# Reading mutations in a minibinder for an ArsR family regulator

The starting design is a 71-residue minibinder whose three helices lie against an ArsR family transcriptional regulator from Actinomycetes.

Target sequence: MARTLKALADPTRLRLLSHIAAQGCESVCACDLLDVVDISQPTISHHLKKLVDAGLLTRDQRGKWAHYSVVHETFVDLRRFLDLA

Starting binder: PIPLELTDDEIDRATDKIDDALNSEDGEFSDDTLLDVYRVIYKLFAQMAPDLSPEERELKDQFGRAIERLA

Folding the sequences together gives this model.
């Protein structure tokens, strides 16, 4: 869970995660995130990869653009960890 | 009504507290840090509210109960 907490300990990654969550159960295309945060596409891709590697997002390559969804199961594990900490 | 969106202040406060705890040698999270973290996660799922699956709704409620316990 330390990797998960490190991934959450970044304001840009939390903003990205929040915008993805705000779309509900629908996956979010990476192209839509370019308009939400004022950072470059390579930087957005870097942050999204960290979130995926931490298990907070799933990535689904749909042709030109990857799509991302929030993984609720990881937050179950995180809550359990934080409660025992 | 309480806004569902995360503010920059909430984000900055939670991330700073998580970072401080991770740099700590003991790695322990204070109740104040847990509150900020749980509130952020609660709001993430609350934004999804009309579209929450039963599992996601239960998780949101679990974070809500944790907030009440610590508050």

Binder helix 1 covers target Leu5, Ala9, Pro11 and Leu14 and forms salt bridges with target Arg15. Helix 2 rests on largely nonpolar surface, including target Leu17, Phe75 and Leu82, while helix 3 lies beside target His72 and Arg79.

All structures and binding effects here are computed, not measured, and may be mistaken. Each variant is compared with the parent sequence, the best design so far. Residues belong to the binder unless marked as the target's.

## p.Leu44Arg + p.Met48Leu + p.Leu52Asp + p.Leu59Lys

Problem: What happens when three leucines become charged and a methionine becomes leucine?

Solution: The modelled interaction gets much weaker, with no reliable placement. Leu44 and Leu59 normally share target Phe75, so burying charges there is probably costly, though neither mutation is tested alone.

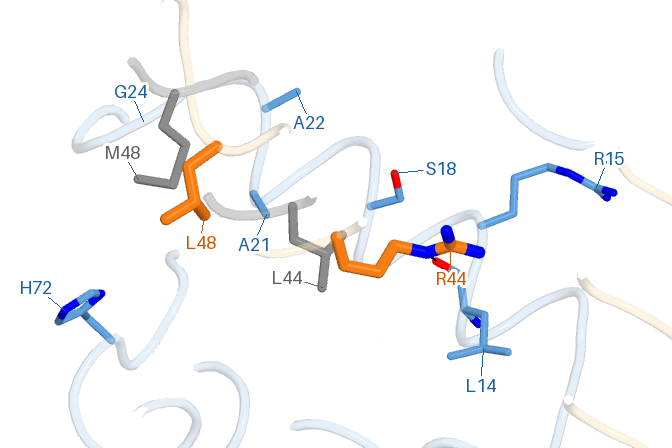
Binder p.Leu44Arg + p.Met48Leu near target Ser18 and Ala21, with old side chains gray, new ones orange and target residues blue. These views use one predicted model apiece and draw its polar contacts as dashes; the text counts only contacts that most of the models share.

## p.Val37Leu + p.Phe63His

Problem: How does a larger side chain in helix 2 combine with a more polar ring in helix 3?

Solution: The pair is predicted to be harmful. Leu37 reaches target Leu82 more fully, while His63 hydrogen-bonds to target Arg79 but leaves target Phe75. Tyr38 also loses its hydrogen bond to target Asp83, and such losses may outweigh the gains.

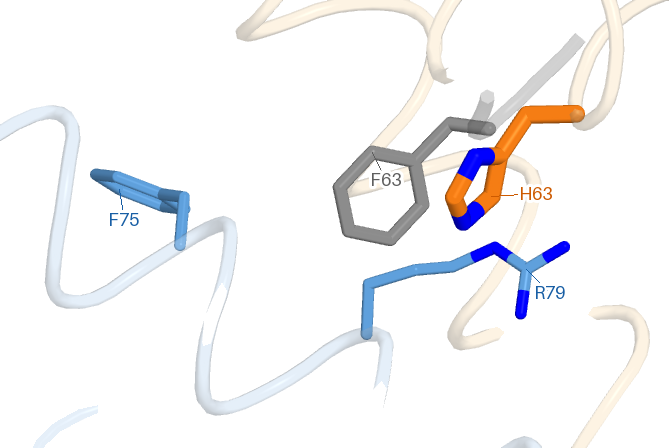
Binder p.Phe63His beside target Phe75 and Arg79.

## p.Asp8Glu + p.Phe29Tyr + p.Phe45Glu + p.Gln47Arg

Problem: What do a longer acid, an added hydroxyl and two new charges do?

Solution: By the model, binding becomes far less likely, and no clear pose emerges. Glutamate seems a poor substitute for Phe45 against target Phe75, and arginine may disrupt Gln47's hydrogen bond to target Ser18.

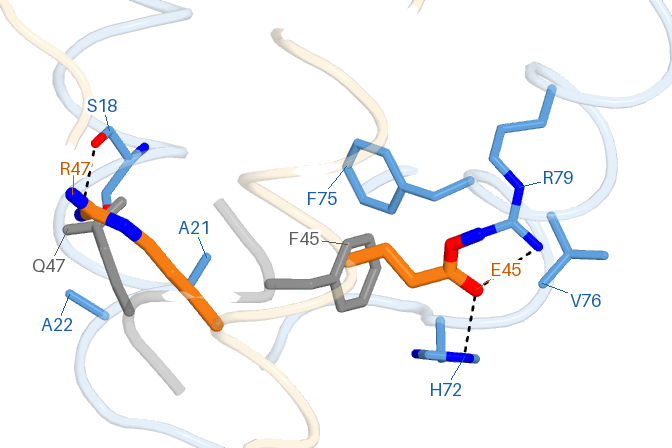
Binder p.Phe45Glu + p.Gln47Arg with target Ser18, Ala22, His72 and Phe75.

## p.Leu4Pro + p.Leu6Phe + p.Lys60Arg + p.Phe63Ala

Problem: What follows from altering the opening loop and helix 3 together?

Solution: The modelled interaction gets stronger, making this the parent sequence. Phe6 rests on target Ser18, which leucine only grazes. Ala63 gives up target Phe75 and Arg79, but Leu59 picks up that arginine. Pro4 and Arg60 make no lasting contact. The broader ring at position 6 may help, though its effect is not isolated.

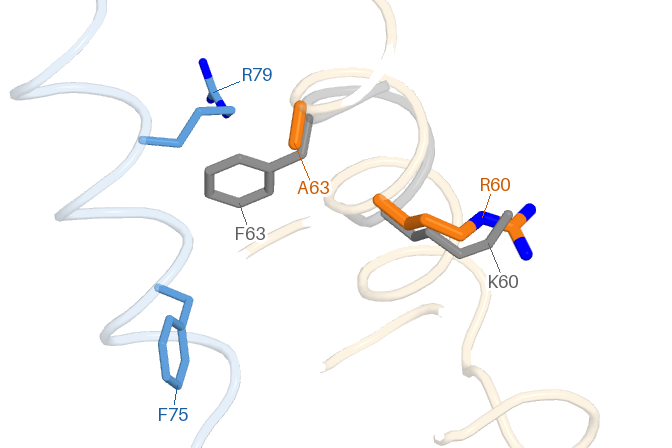
Binder p.Lys60Arg + p.Phe63Ala with target Phe75 and Arg79.

## p.Pro1Asn + p.Val37Ala

Problem: What comes of a polar first residue and a smaller side chain in helix 2?

Solution: Predicted binding falls sharply, leaving no dependable pose. Pro1 has no regular partner, whereas Val37 now touches target Leu82, so alanine plausibly leaves a gap.

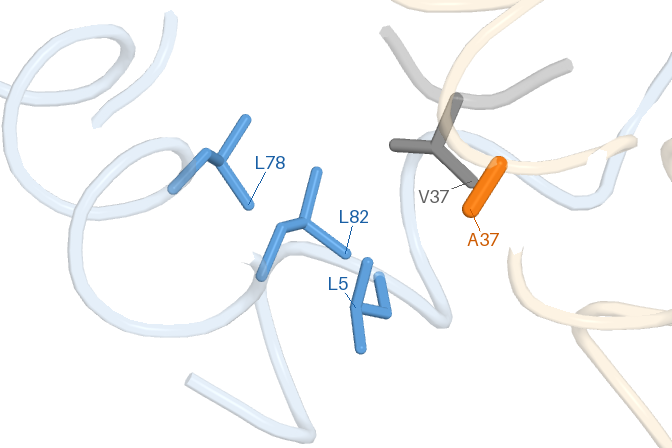
Binder p.Val37Ala near target Leu5, Leu78 and Leu82.

## p.Asp12Gln + p.Asp51Ile

Problem: How does the binder fare with two fewer acids?

Solution: It is much less likely to bind, by the model, and its position is uncertain. Glutamine cannot reproduce Asp12's salt bridge with target Arg15, and branched isoleucine may fit poorly against target Gly24 and Cys25.

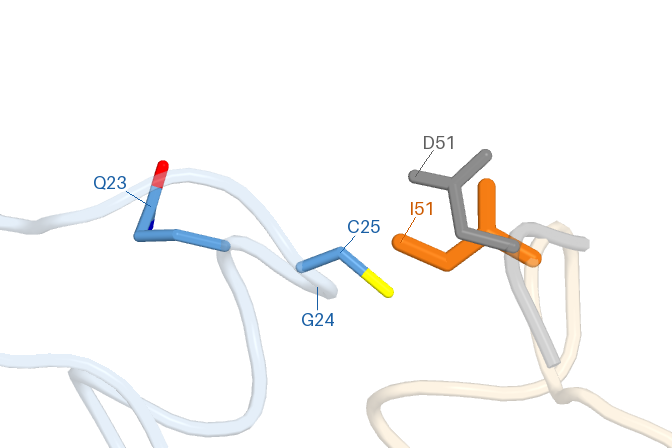
Binder p.Asp51Ile beside target Gln23, Gly24 and Cys25.

## p.Phe6Tyr + p.Leu22Lys + p.Gln62Trp

Problem: What is the effect of adding a hydroxyl, a charge and a bulky ring?

Solution: The combination is predicted to be very harmful, with no settled arrangement. Lys22 would put positive charge beside target Leu5 and Lys6, where leucine packs, and tryptophan probably sacrifices Gln62's hydrogen bond to target Arg79.

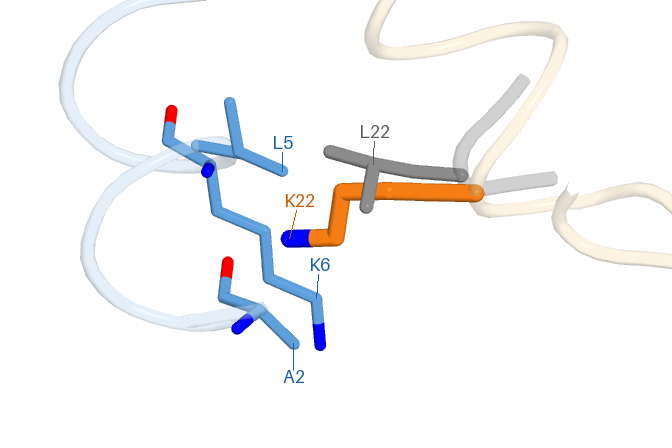
Binder p.Leu22Lys, overlaid on the parent's pose, near target Leu5 and Lys6.

## p.Thr15Ile + p.Ile18Leu + p.Asp19Ile + p.Glu55His

Problem: How does a greasier helix 1 fare alongside a histidine in helix 3?

Solution: The modelled interaction weakens greatly, and no trustworthy pose remains. Thr15 nestles against target Ala9, Asp10, Pro11 and Leu14, and Ile18 against target Leu5 and Ala9. Shape may matter more here than added hydrophobicity.

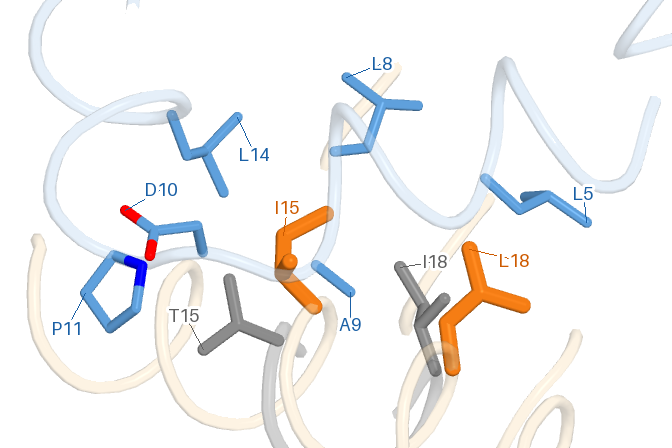
Binder p.Thr15Ile + p.Ile18Leu, overlaid on the parent's pose, with target Leu5, Ala9 and Pro11.

## p.Asp51Ser + p.Arg60Lys

Problem: What happens when a loop takes serine and position 60 regains lysine?

Solution: The pair is predicted to be harmless but is not carried forward. Ser51 still touches target Gly24 and Cys25, and position 60 stays unengaged. Asp12's salt bridge with target Arg15 disappears without evident cost.

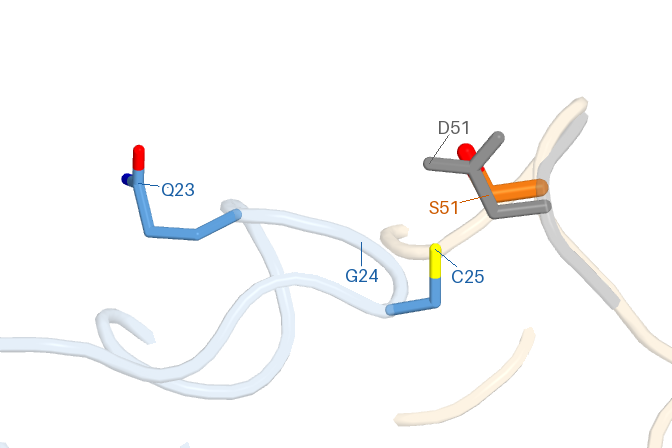
Binder p.Asp51Ser near target Gly24 and Cys25.

## p.Tyr38Phe + p.Glu56Ser

Problem: What results from removing a ring's hydroxyl and swapping an acid for serine?

Solution: The model finds binding far less likely and cannot place the binder reliably. Phenylalanine lacks the hydroxyl for Tyr38's hydrogen bonds to target Leu82 and Asp83, a plausible cause, though shortening Glu56 beside target His72 could contribute.

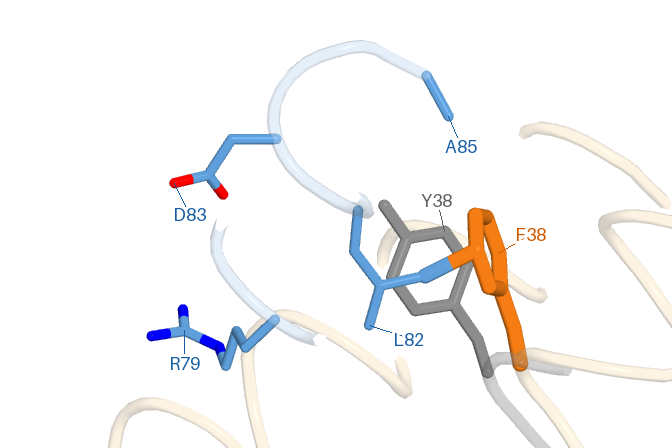
Binder p.Tyr38Phe beside target Leu82 and Asp83.

## p.Phe6Thr + p.Met48Val + p.Leu59Val

Problem: How do three shorter, beta-branched residues perform?

Solution: Predicted binding is much weaker, with no convincing pose. The replacements may fall short of target Ser18, Ala21 and Phe75, respectively, and valine also suits helices less well.

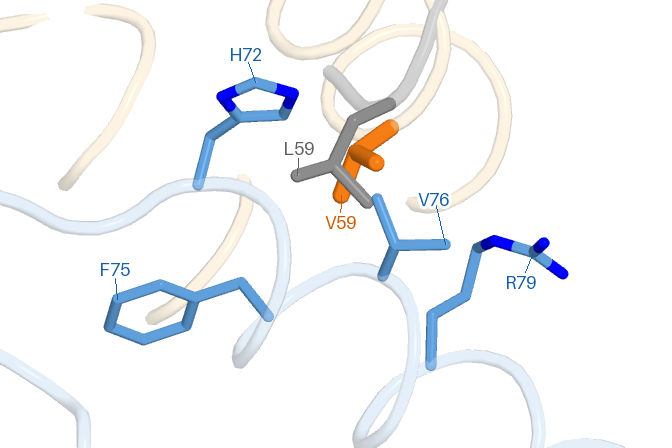
Binder p.Leu59Val, overlaid on the parent's pose, with target Phe75, Val76 and Arg79.

## p.Leu34Met + p.Gln47Asp

Problem: What do methionine and aspartate bring to helix 2?

Solution: They are predicted to do considerable harm, leaving the pose unresolved. Aspartate may be too short to copy Gln47's contacts with target Ser18 and Ala22. Methionine's effect beside target Leu82 cannot be separated from this.

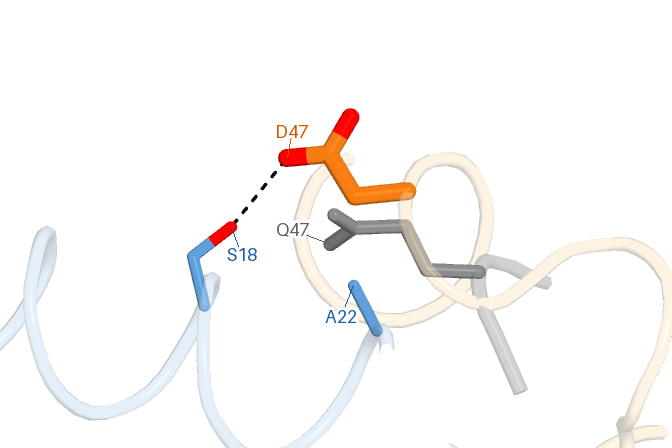
Binder p.Gln47Asp near target Ser18 and Ala22.

## p.Leu34Arg + p.Val37Leu

Problem: How does helix 2 respond to an arginine and a larger nonpolar residue?

Solution: This variant is more likely to bind, by the model, and becomes the parent sequence. Arg34 trades packing against target Leu82 for a hydrogen bond to its backbone and touches target Ala85. Leu37 keeps target Leu82 and adds target Leu5. Arginine plausibly suits the exposed carbonyls at this target helix's end, while leucine fills nonpolar space nearby.

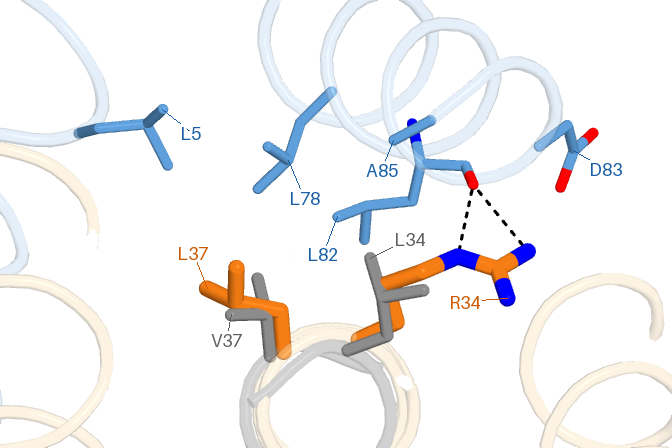
Binder p.Leu34Arg + p.Val37Leu with target Leu5, Leu82 and Ala85.

## p.Asp12Glu + p.Phe45Leu + p.Leu59Ala

Problem: What happens when an acid lengthens and two nonpolar residues shrink?

Solution: The modelled interaction gets weaker. Glu12 touches target Pro11 instead of pairing with target Arg15. Leu45 loses target Val70 and His72, and Ala59 loses target Phe75 and Arg79, suggesting this patch is covered too thinly.

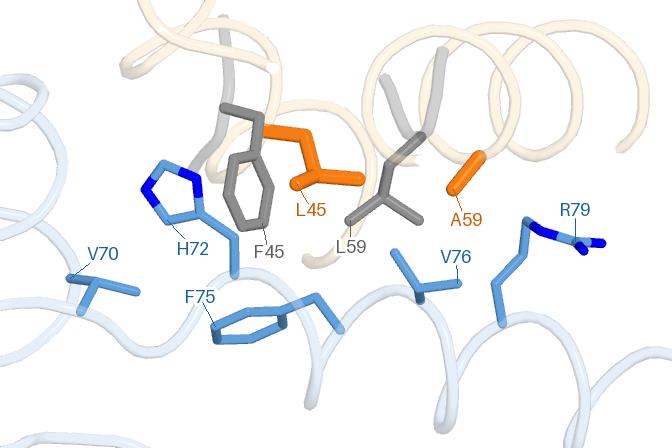
Binder p.Phe45Leu + p.Leu59Ala near target His72, Phe75 and Val76.

## p.Asp12Glu + p.Val40Ile + p.Leu59Ala

Problem: What if the same glutamate and alanine accompany a larger residue 40?

Solution: The predicted harm is large. Glu12 has no stable partner, Ala59 retains only target Val76, and Ile40 meets target Leu14 just as valine does. These contacts do not fully explain the size of the drop.

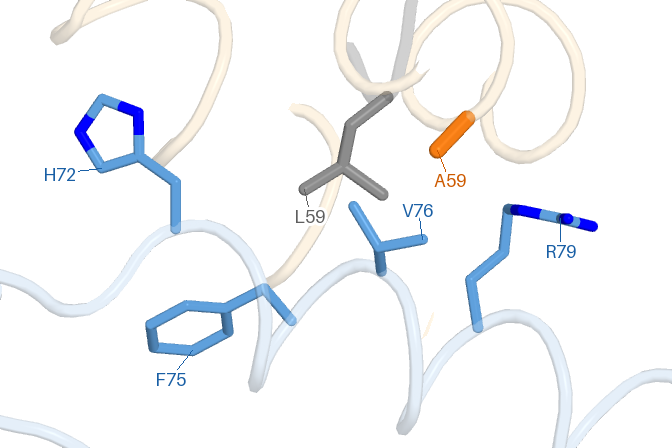
Binder p.Leu59Ala with target Phe75, Val76 and Arg79.

## p.Asp12Glu + p.Asp16Arg + p.Lys17Arg

Problem: How does that glutamate fare with two arginines in helix 1?

Solution: The set is predicted to be helpful and joins the parent sequence. Glu12 now keeps the salt bridge with target Arg15 while also touching target Pro11. Neither arginine steadily contacts the target, so any contribution is presumably indirect. Given the preceding variants, glutamate's value seems to depend on context.

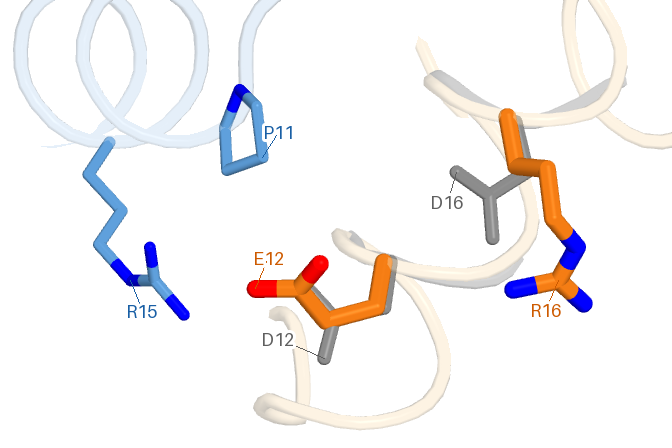
Binder p.Asp12Glu + p.Asp16Arg with target Pro11 and Arg15.

## p.Phe45Leu + p.Asp51Ser

Problem: What does leucine at 45 do when paired with the loop serine?

Solution: Modelled binding is essentially unchanged, and the parent sequence stays. Leu45 loses target Val70, His72 and Phe75, but Ile41 gains the last, perhaps compensating. Ser51 preserves contact with target Gly24 and Cys25.

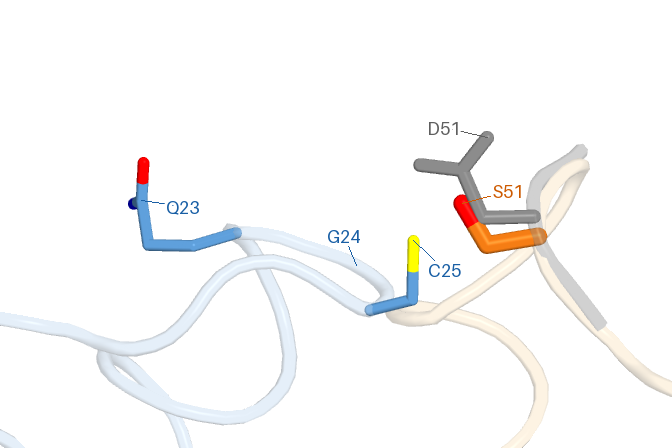
Binder p.Asp51Ser beside target Gln23, Gly24 and Cys25.

## p.Thr15Ser + p.Phe29Ile + p.Arg34Lys + p.Gln47Asp

Problem: What follows when four side chains each get smaller?

Solution: Binding is far less likely, by the model. Ser15 loses target Leu14, Ile29 loses target Leu5, and Asp47 leaves target Ser18 and Ala22. Lys34 moves its backbone hydrogen bond from target Leu82 to target Ala85. The scattered losses probably add up.

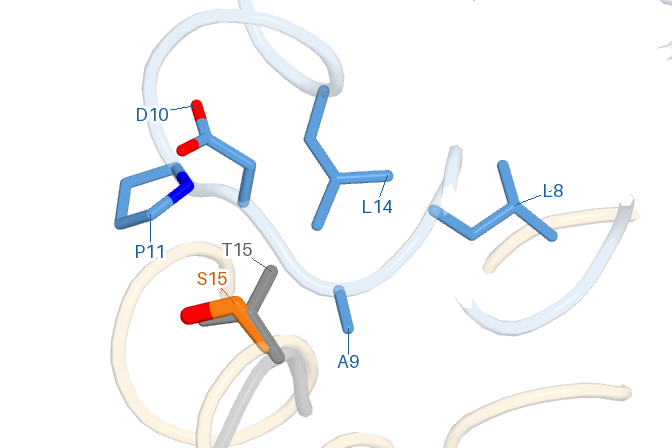
Binder p.Thr15Ser near target Ala9, Pro11 and Leu14.

## The resulting design and what the target favors

The best design carries p.Leu4Pro + p.Leu6Phe + p.Asp12Glu + p.Asp16Arg + p.Lys17Arg + p.Leu34Arg + p.Val37Leu + p.Lys60Arg + p.Phe63Ala. Its interface is confidently modelled, and its predicted binding is far stronger than at the start.

Final binder: PIPPEFTDDEIERATRRIDDALNSEDGEFSDDTRLDLYRVIYKLFAQMAPDLSPEERELRDQAGRAIERLA

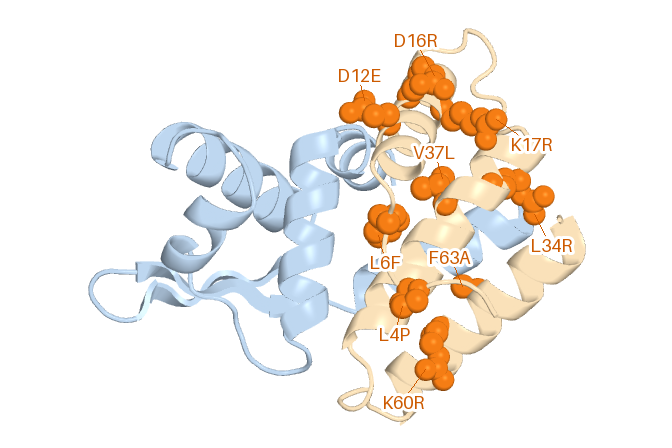
The final complex, with the target pale blue, the binder pale orange and side chains that differ from the start as orange spheres.

The predictions favor a broad nonpolar core: Ile18, Leu22, Phe29 and Leu37 around target Leu5, Thr15 and Val40 on target Leu14, and Leu44 and Leu59 on target Phe75. Around it, they favor acids at 8 and 12 facing target Arg15, Phe6 and Gln47 at target Ser18, and the hydrogen-bond donors Arg34 and Tyr38 near target Leu82. Position 51 tolerates serine, 63 needs no ring, and 45 accepts leucine in a variant that keeps Leu59.

The predictions disfavor variants that put charge at 22, 44, 45 or 59, shrink 15, 37 or 59, remove Tyr38's hydroxyl, or place aspartate at 47. Because the mutations come in groups, each single-position preference remains an inference.